# Designing a minibinder for a Deinococcus DUF6848 protein

The target is a DUF6848 domain-containing protein from Deinococcus, possibly one domain of it: MPEYSPEREDTQLSNQSRASFGGAHASIDGGNQPQTPSKPASAAPTTFAGVSKAKVTEWRSEYGDDRVKLLSVPIGSERQQFIVRGPSKGEYDRYLSEVAKSDRNFDRVNVATRNLFASCLLAPDIDTIRAIWERYPALTNTMTEPVMTMAGTDLEVREETF

The starting binder has 94 residues: PSEEERERIIRELIEVVESFVKRGRPSENQEDYARILDLGEELVREYGVDLSDIREIFREVYKKHGGSKSDAAQLFNRLHAFIQARELEEEEEQ

Folding the sequences together gives this model.
Amino acid sequence: MPEYSPEREDTQLSNQSRASFGGAHASIDGGNQPQTPSKPASAAPTTFAGVSKAKVTEWRSEYGDDRVKLLSVPIGSERQQFIVRGPSKGEYDRYLSEVAKSDRNFDRVNVATRNLFASCLLAPDIDTIRAIWERYPALTNTMTEPVMTMAGTDLEVREETF
Amino acid sequence: PSEEERERIIRELIEVVESFVKRGRPSENQEDYARILDLGEELVREYGVDLSDIREIFREVYKKHGGSKSDAAQLFNRLHAFIQARELEEEEEQ
Repeated sequence: MPEYSPEREDTQLSNQSRASFGGAHASIDGGNQPQTPSKPASAAPTTFAGVSKAKVTEWRSEYGDDRVKLLSVPIGSERQQFIVRGPSKGEYDRYLSEVAKSDRNFDRVNVATRNLFASCLLAPDIDTIRAIWERYPALTNTMTEPVMTMAGTDLEVREETF
Repeated sequence: PSEEERERIIRELIEVVESFVKRGRPSENQEDYARILDLGEELVREYGVDLSDIREIFREVYKKHGGSKSDAAQLFNRLHAFIQARELEEEEEQ
């Protein structure tokens, strides 16, 4: 068996931090004992982006099953979860007004796109997502695309018979 | 509208999108971006080119030059929104 140290090529130690501190205590043992009398025993996660399954079901009922998306993006060795909904007509119309005012300026359209995303983000808090964008600017396009798809930008009209 | 002129505009659109992708810094390439919007609008509104065909053009150019599908989709979504916004402005001027 090789005695060489484990490889460290994975950049999990770079600028990434652990996923949000969800339910688990900090494991810093400074002589303190947590007062939590129970620990989850092999329980499957019951939340997505900090949101219960019951709440997700409620959102799907409110907005439509195909208009709530549970998504994730890689941040180092972990994945950041987020939940978005499709935009309302009013939200999309405001986005179009901002595009019209952008005067063909790529950066102003970027702002309009991020504003639309922020309006459609159900979880986590938008500041969490903006912090990710500061560190990984290319993820802005990746993360906003599902909202645009739910707005119907790639749908085709088909005439049907009945 | 001329079939030859339509094909010329399509070739020009492909060339500008290639330039835009290769630079990799959209904020520093506003001229190519504005040109893409103008050419795409002309193809759709004056030559009847289907938006799905333009979407495929963007996808293939990005793929050819190592660009992401997400970036190709974003460029298309901006063209589509630009066209929608221009159509709304024209209707309000009636």

Binder helix 4 lies across the target's helical residues around Y92 to A100, V109, N110 and N141 to M148. Helix 2 and the loop before it meet the target's R104 to D107, while helix 3 reaches T153 and D154. All structures and outcomes here come from computer prediction, with nothing measured in an assay.

## Trial 1

The binder changes S to A at loop position 27, which hydrogen-bonds to target D107, and L to M at position 88 in helix 4, which has no lasting contact. The predicted outcome for binding is essentially no change. M88 reaches target L96 and S97, while A27 loses the bond. These effects may be small or may cancel.

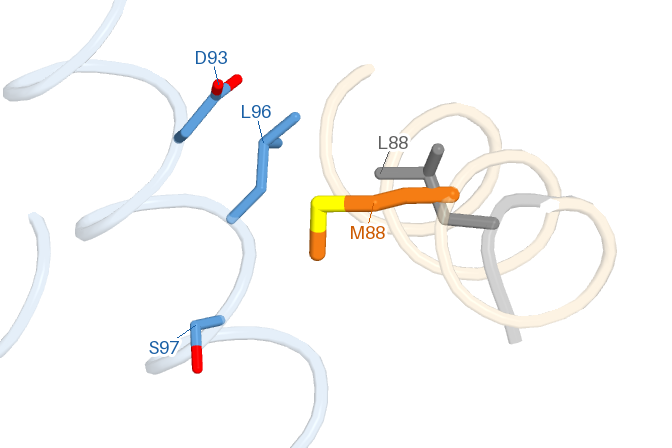
L to M at position 88 near target D93, L96 and S97, with the old side chain gray, the new one orange and target residues blue. Only one of the repeated predictions is pictured each time, with dashes for its possible hydrogen bonds; the text follows the consensus of the predictions, so the two can differ.

## Trial 2

Helix 4 takes S to N at position 70 and A to M at position 81. S70 bonds to the backbone of target N141 and T142, and A81 nestles against target Y95 and V99. The modelled complex weakens greatly. No reliable pose emerges; methionine may be too large for alanine's space, though N70 could contribute.

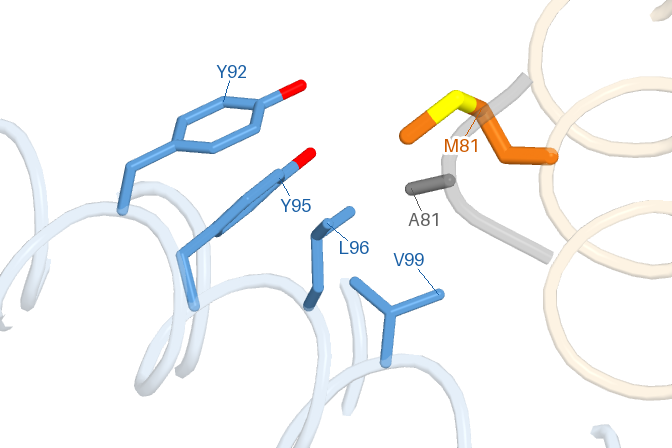
A to M at position 81, with target Y92, Y95, L96 and V99.

## Trial 3

The changes are R to N at loop position 25 and L to R at position 88, neither in steady contact with the target. This variant is expected to bind more tightly and becomes the working design. N25 makes no lasting contact, but R88 lies against target L96 and hydrogen-bonds to S97 and the D93 backbone. Arginine's long stem and polar tip plausibly suit this mixed surface.

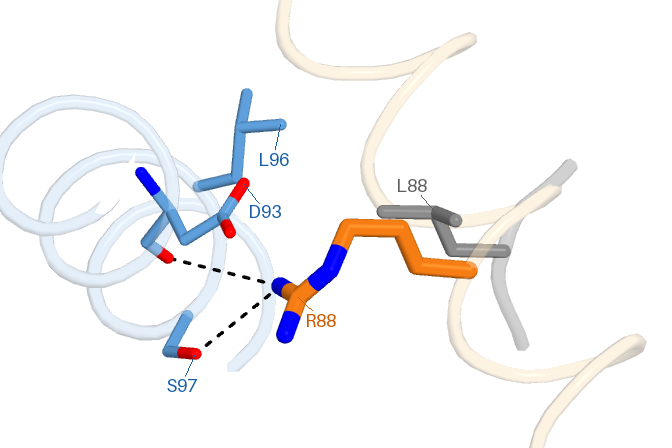
L to R at position 88, with target D93, L96 and S97.

## Trial 4

Q to N at position 30 in helix 2 accompanies A to K at position 73 in helix 4. Q30 bonds to the target's F106 backbone, and A73 grazes target E145. The computed binding call is a gain, and both changes are kept. N30 preserves the bond, while K73 forms salt bridges with target E145 and D154. Placing positive charge between two acids is the likeliest benefit.

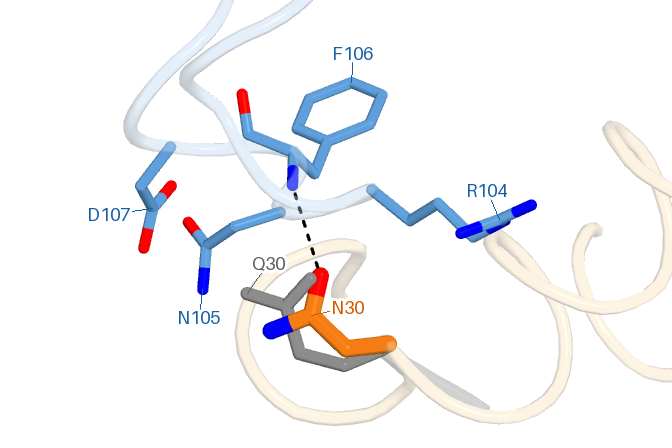
Q to N at position 30, with target R104 to D107.

## Trial 5

The changes are Y to V at position 33 in helix 2 and A to Y at position 85 in helix 4. Y33 covers target R104, N105 and F106, while A85 touches target L96 and A100. The predicted effect is strongly unfavorable. The binder's placement becomes uncertain, perhaps because one change removes a broad ring and the other crowds a close fit.

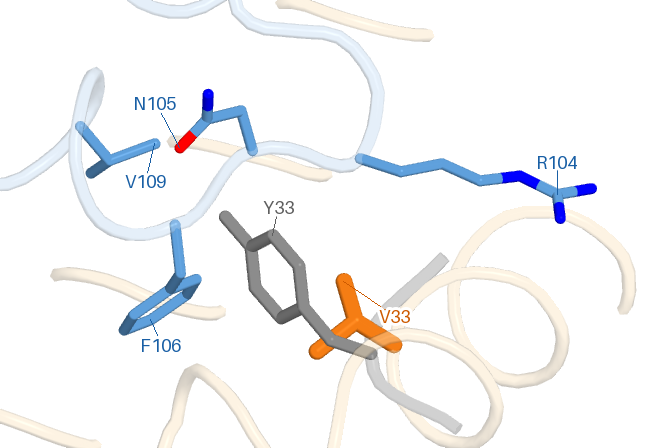
Y to V at position 33, with target R104, N105, F106 and V109.

## Trial 6

The binder takes L to E at position 37 in helix 2 and F to Q at position 82 in helix 4. Both old residues rest against target R104. Modelled with the target, the variant seems a far weaker binder. It has no dependable pose. Although glutamate could pair with arginine, R104 may need nonpolar neighbors along its stem.

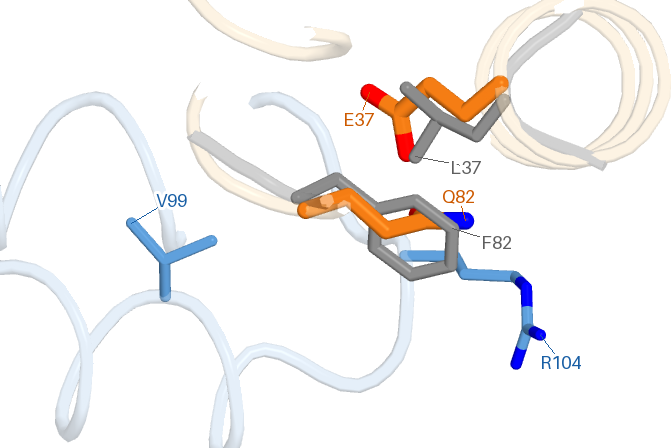
L to E at position 37 and F to Q at position 82, laid onto the earlier pose, with target V99 and R104.

## Trial 7

Helix 4 changes A to W at position 85, beside target L96 and A100, and R to Y at position 86, whose charge sits near the like-charged target R104. The predicted outcome is a steep decline. W85 contacts target L96, S97 and A100, Y86 has no steady partner, and the binder shifts, losing Q84's packing against target Y92. Tryptophan's bulk probably displaces the helix, outweighing any relief of repulsion.

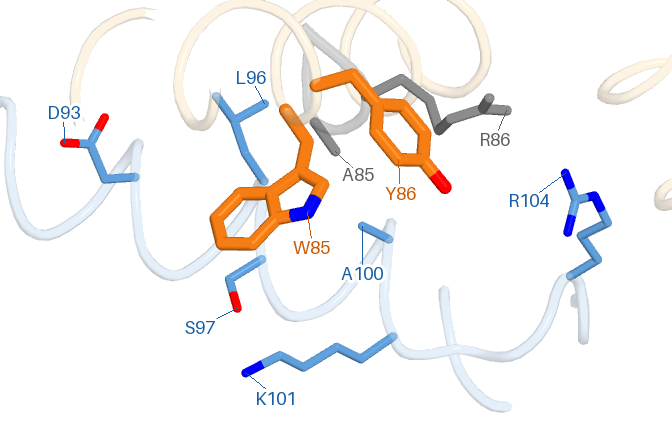
A to W at position 85 and R to Y at position 86, with target D93, L96, S97, A100, K101 and R104.

## Trial 8

The changes are Y to I at position 33, over target R104 to F106, and A to L at position 81, against target Y95 and V99. The computed complex weakens sharply. No trustworthy arrangement is found. As in trials 2 and 5, losing the ring or enlarging a closely fitted alanine could be responsible.

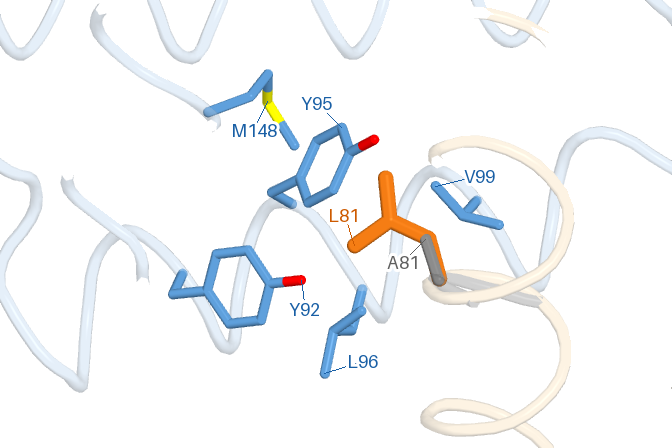
A to L at position 81, laid onto the earlier pose, with target Y92, Y95, L96, V99 and M148.

## Trial 9

P to S at loop position 26 comes with D to N at position 71 in helix 4. P26 touches target F106, and D71 brushes target N141. The variant is expected to bind much less tightly. N71 remains marginal, S26 leaves F106, and the binder moves, breaking the bond from its S27 to target D107. Proline's rigidity may hold this loop in place.

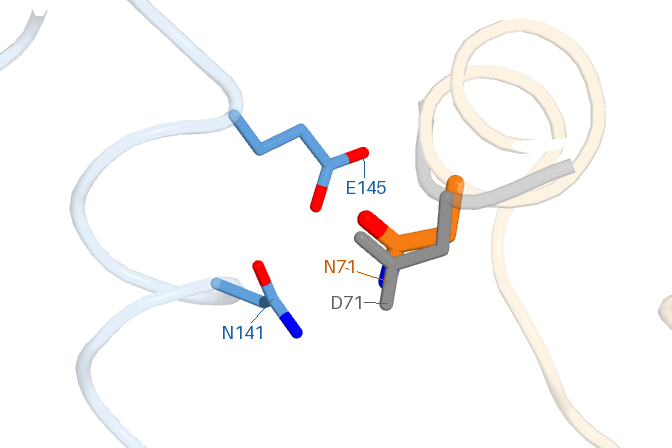
D to N at position 71, with the old binder laid onto the new pose, near target N141 and E145.

## Trial 10

The changes are R to K at position 86, near target R104, and R to Y at position 88. In the working design, R88 lies against target D93 and L96 and salt-bridges D93. The predicted binding call is a loss. K86 has no lasting contact and Y88 only skims D93, so losing both the packing and the charge pair may explain it.

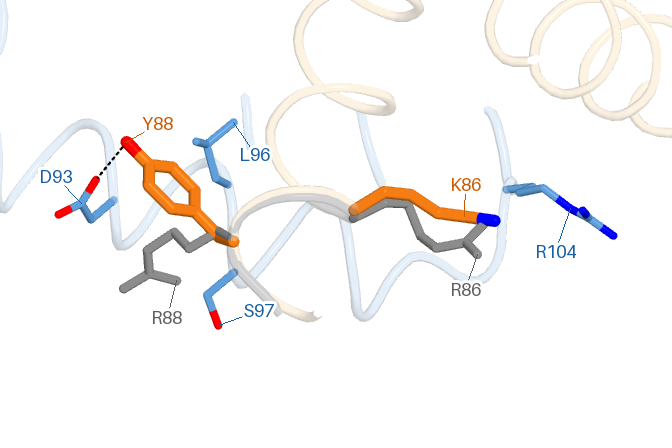
R to K at position 86 and R to Y at position 88, with target D93, L96, S97 and R104.

## Trial 11

The binder takes D to V at position 38 in helix 2 and F to L at position 82. D38 salt-bridges target R104, and F82 leans on it. The computed effect is highly unfavorable. The pose is unresolved, plausibly because R104 loses its charge partner and an aromatic neighbor together.

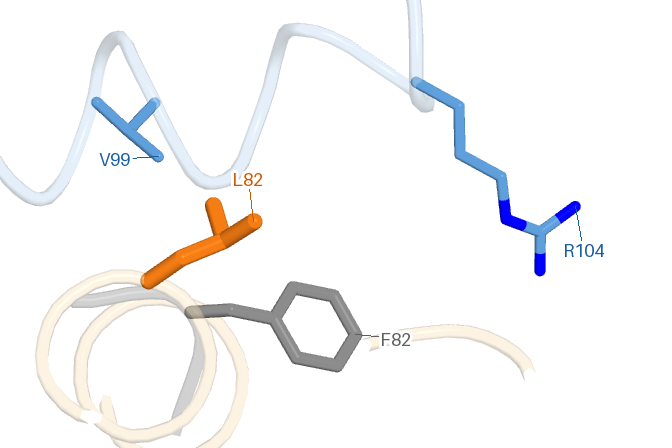
F to L at position 82, with target V99 and R104.

## Trial 12

The changes are F to K at position 20 in helix 1, which contacts target F106, and F to L at position 76 in helix 4, which grazes target T153. The modelled variant appears to bind more weakly. Neither new residue holds a contact, and binder P26 and S27 lose their hold on target F106 and D107. F20 probably helps organize the nonpolar cluster around F106.

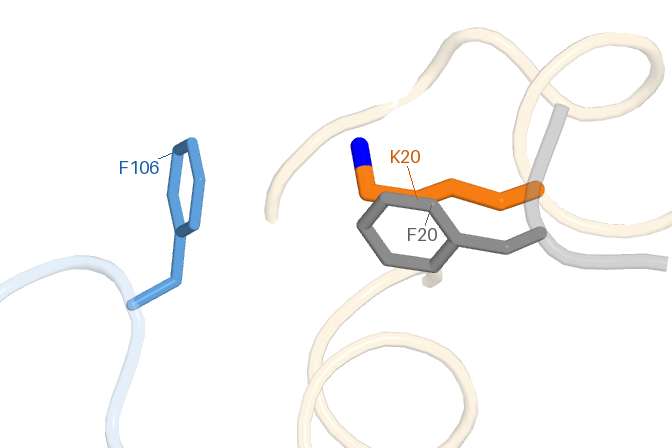
F to K at position 20, with target F106.

## Trial 13

D to A at position 38 is paired with A to L at position 85. D38 pairs with target R104, and A85 sits against target L96 and A100. The predicted outcome is a large decline. The binder finds no convincing placement. The missing salt bridge, the extra bulk, or both could account for this.

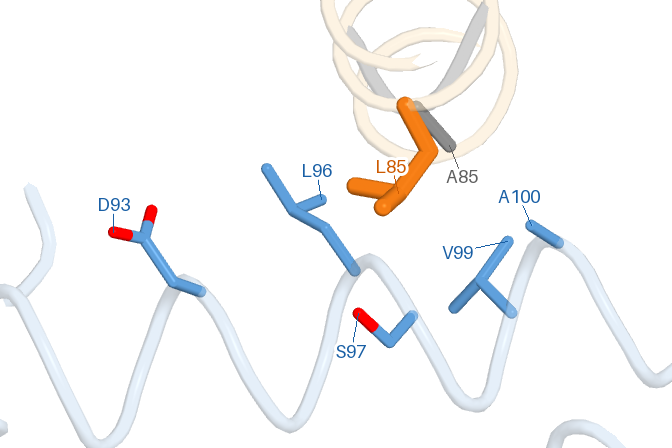
A to L at position 85, laid onto the earlier pose, with target D93, L96, S97, V99 and A100.

## Trial 14

Helix 4 takes S to Q at position 70 and R to H at position 78. S70 bonds to target N141; R78 touches target F106 and V109 and bonds to N110 and the F106 backbone. The modelled complex strengthens greatly, making this the working design. Q70 bonds to N141 through its backbone and reaches target T142. H78 keeps the packing and the N110 bond, while binder Q74 gains contacts with F106 and N110. The compact ring may make room for Q74, but glutamine's reach could matter as much.

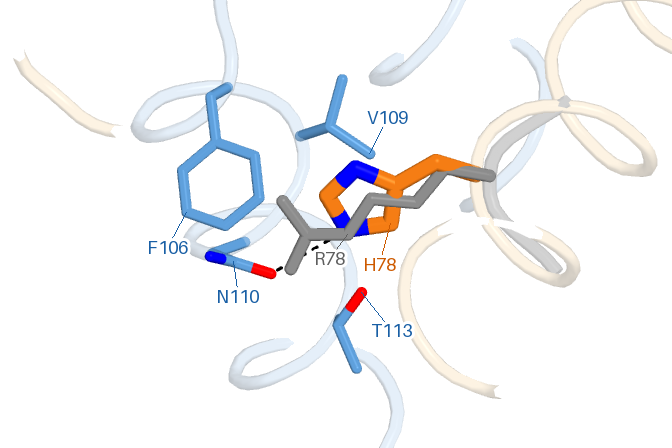
R to H at position 78, with target F106, V109, N110 and T113.

## Trial 15

The changes are K to Y at position 73 and F to S at position 82. K73 salt-bridges target E145 and D154 and bonds to T153, while F82 flanks target R104. This variant is predicted to bind far less tightly. The pose shifts, and Y73 only brushes the target's loop around D154. S82 bonds to R104 and binder E41 salt-bridges it, apparently too little to replace the lost charge pairs and ring.

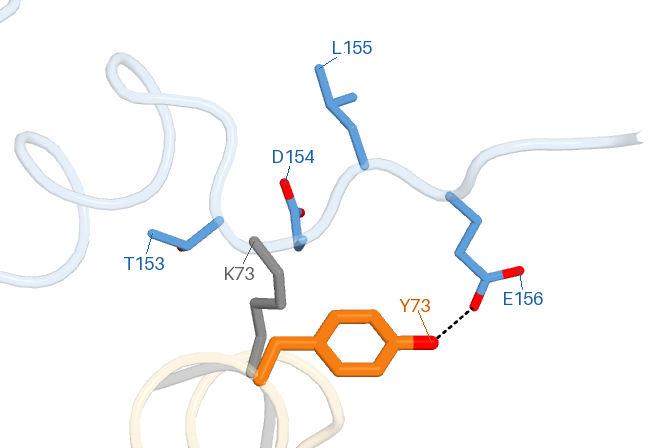
K to Y at position 73, with the old binder laid onto the new pose, near target T153 to E156.

## Trial 16

The binder changes Q to R at position 70, which bonds to target N141 and T142, and R to L at position 88, which engages target D93 and L96. The computed binding call is about even, so the working design stays. R70 retains the T142 bond, L88 still touches L96, and binder E89 reaches target A100. Either the D93 salt bridge is dispensable or other contacts compensate.

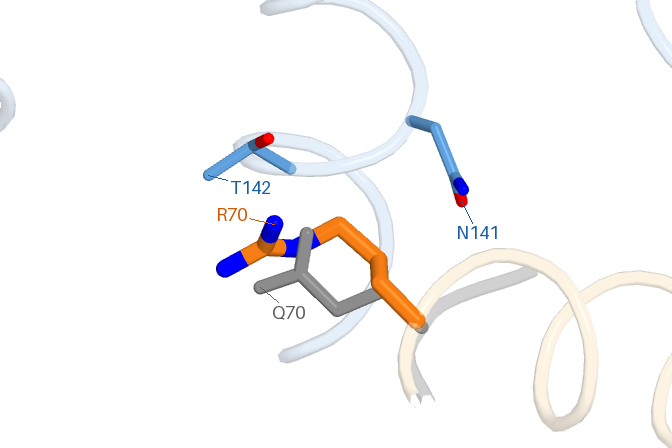
Q to R at position 70, with target N141 and T142.

## The resulting design

The best design comes from trial 14: PSEEERERIIRELIEVVESFVKRGNPSENNEDYARILDLGEELVREYGVDLSDIREIFREVYKKHGGSKQDAKQLFNHLHAFIQAREREEEEEQ

It carries N25, N30, Q70, K73, H78 and R88. It has a confidently modelled interface and is predicted to bind far better than the starting binder.

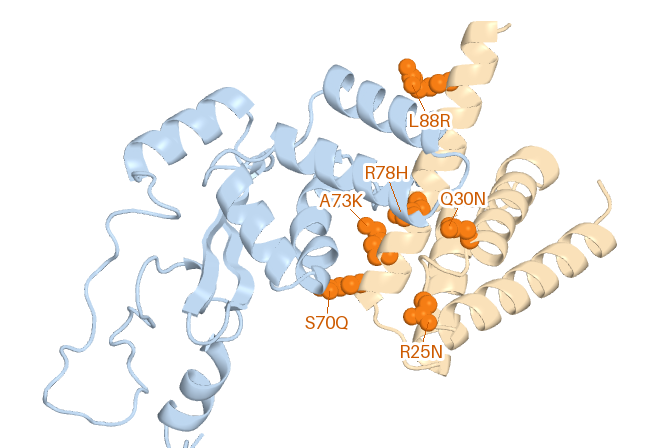
The final complex, with the target pale blue, the binder pale orange and side chains that differ from the start as orange spheres.

## What the target wants

Because changes came in pairs, individual preferences are inferred. The predictions favor enclosing target R104 with binder Y33, L37 and F82, with acidic D38 as its charge partner. Around target F106, they favor nonpolar F20 and P26 and the compact ring of H78.

Along helix 4, they favor a long polar residue at 70 for target T142, a positive one at 73 for target E145 and D154, and alanines at 81 and 85. Arginine suits position 88, although leucine is tolerated alongside R70.

The changes to avoid are enlarging those two alanines, removing the rings at 20, 33 or 82, and neutralizing D38 or K73. Every variant that does so is predicted to bind more weakly.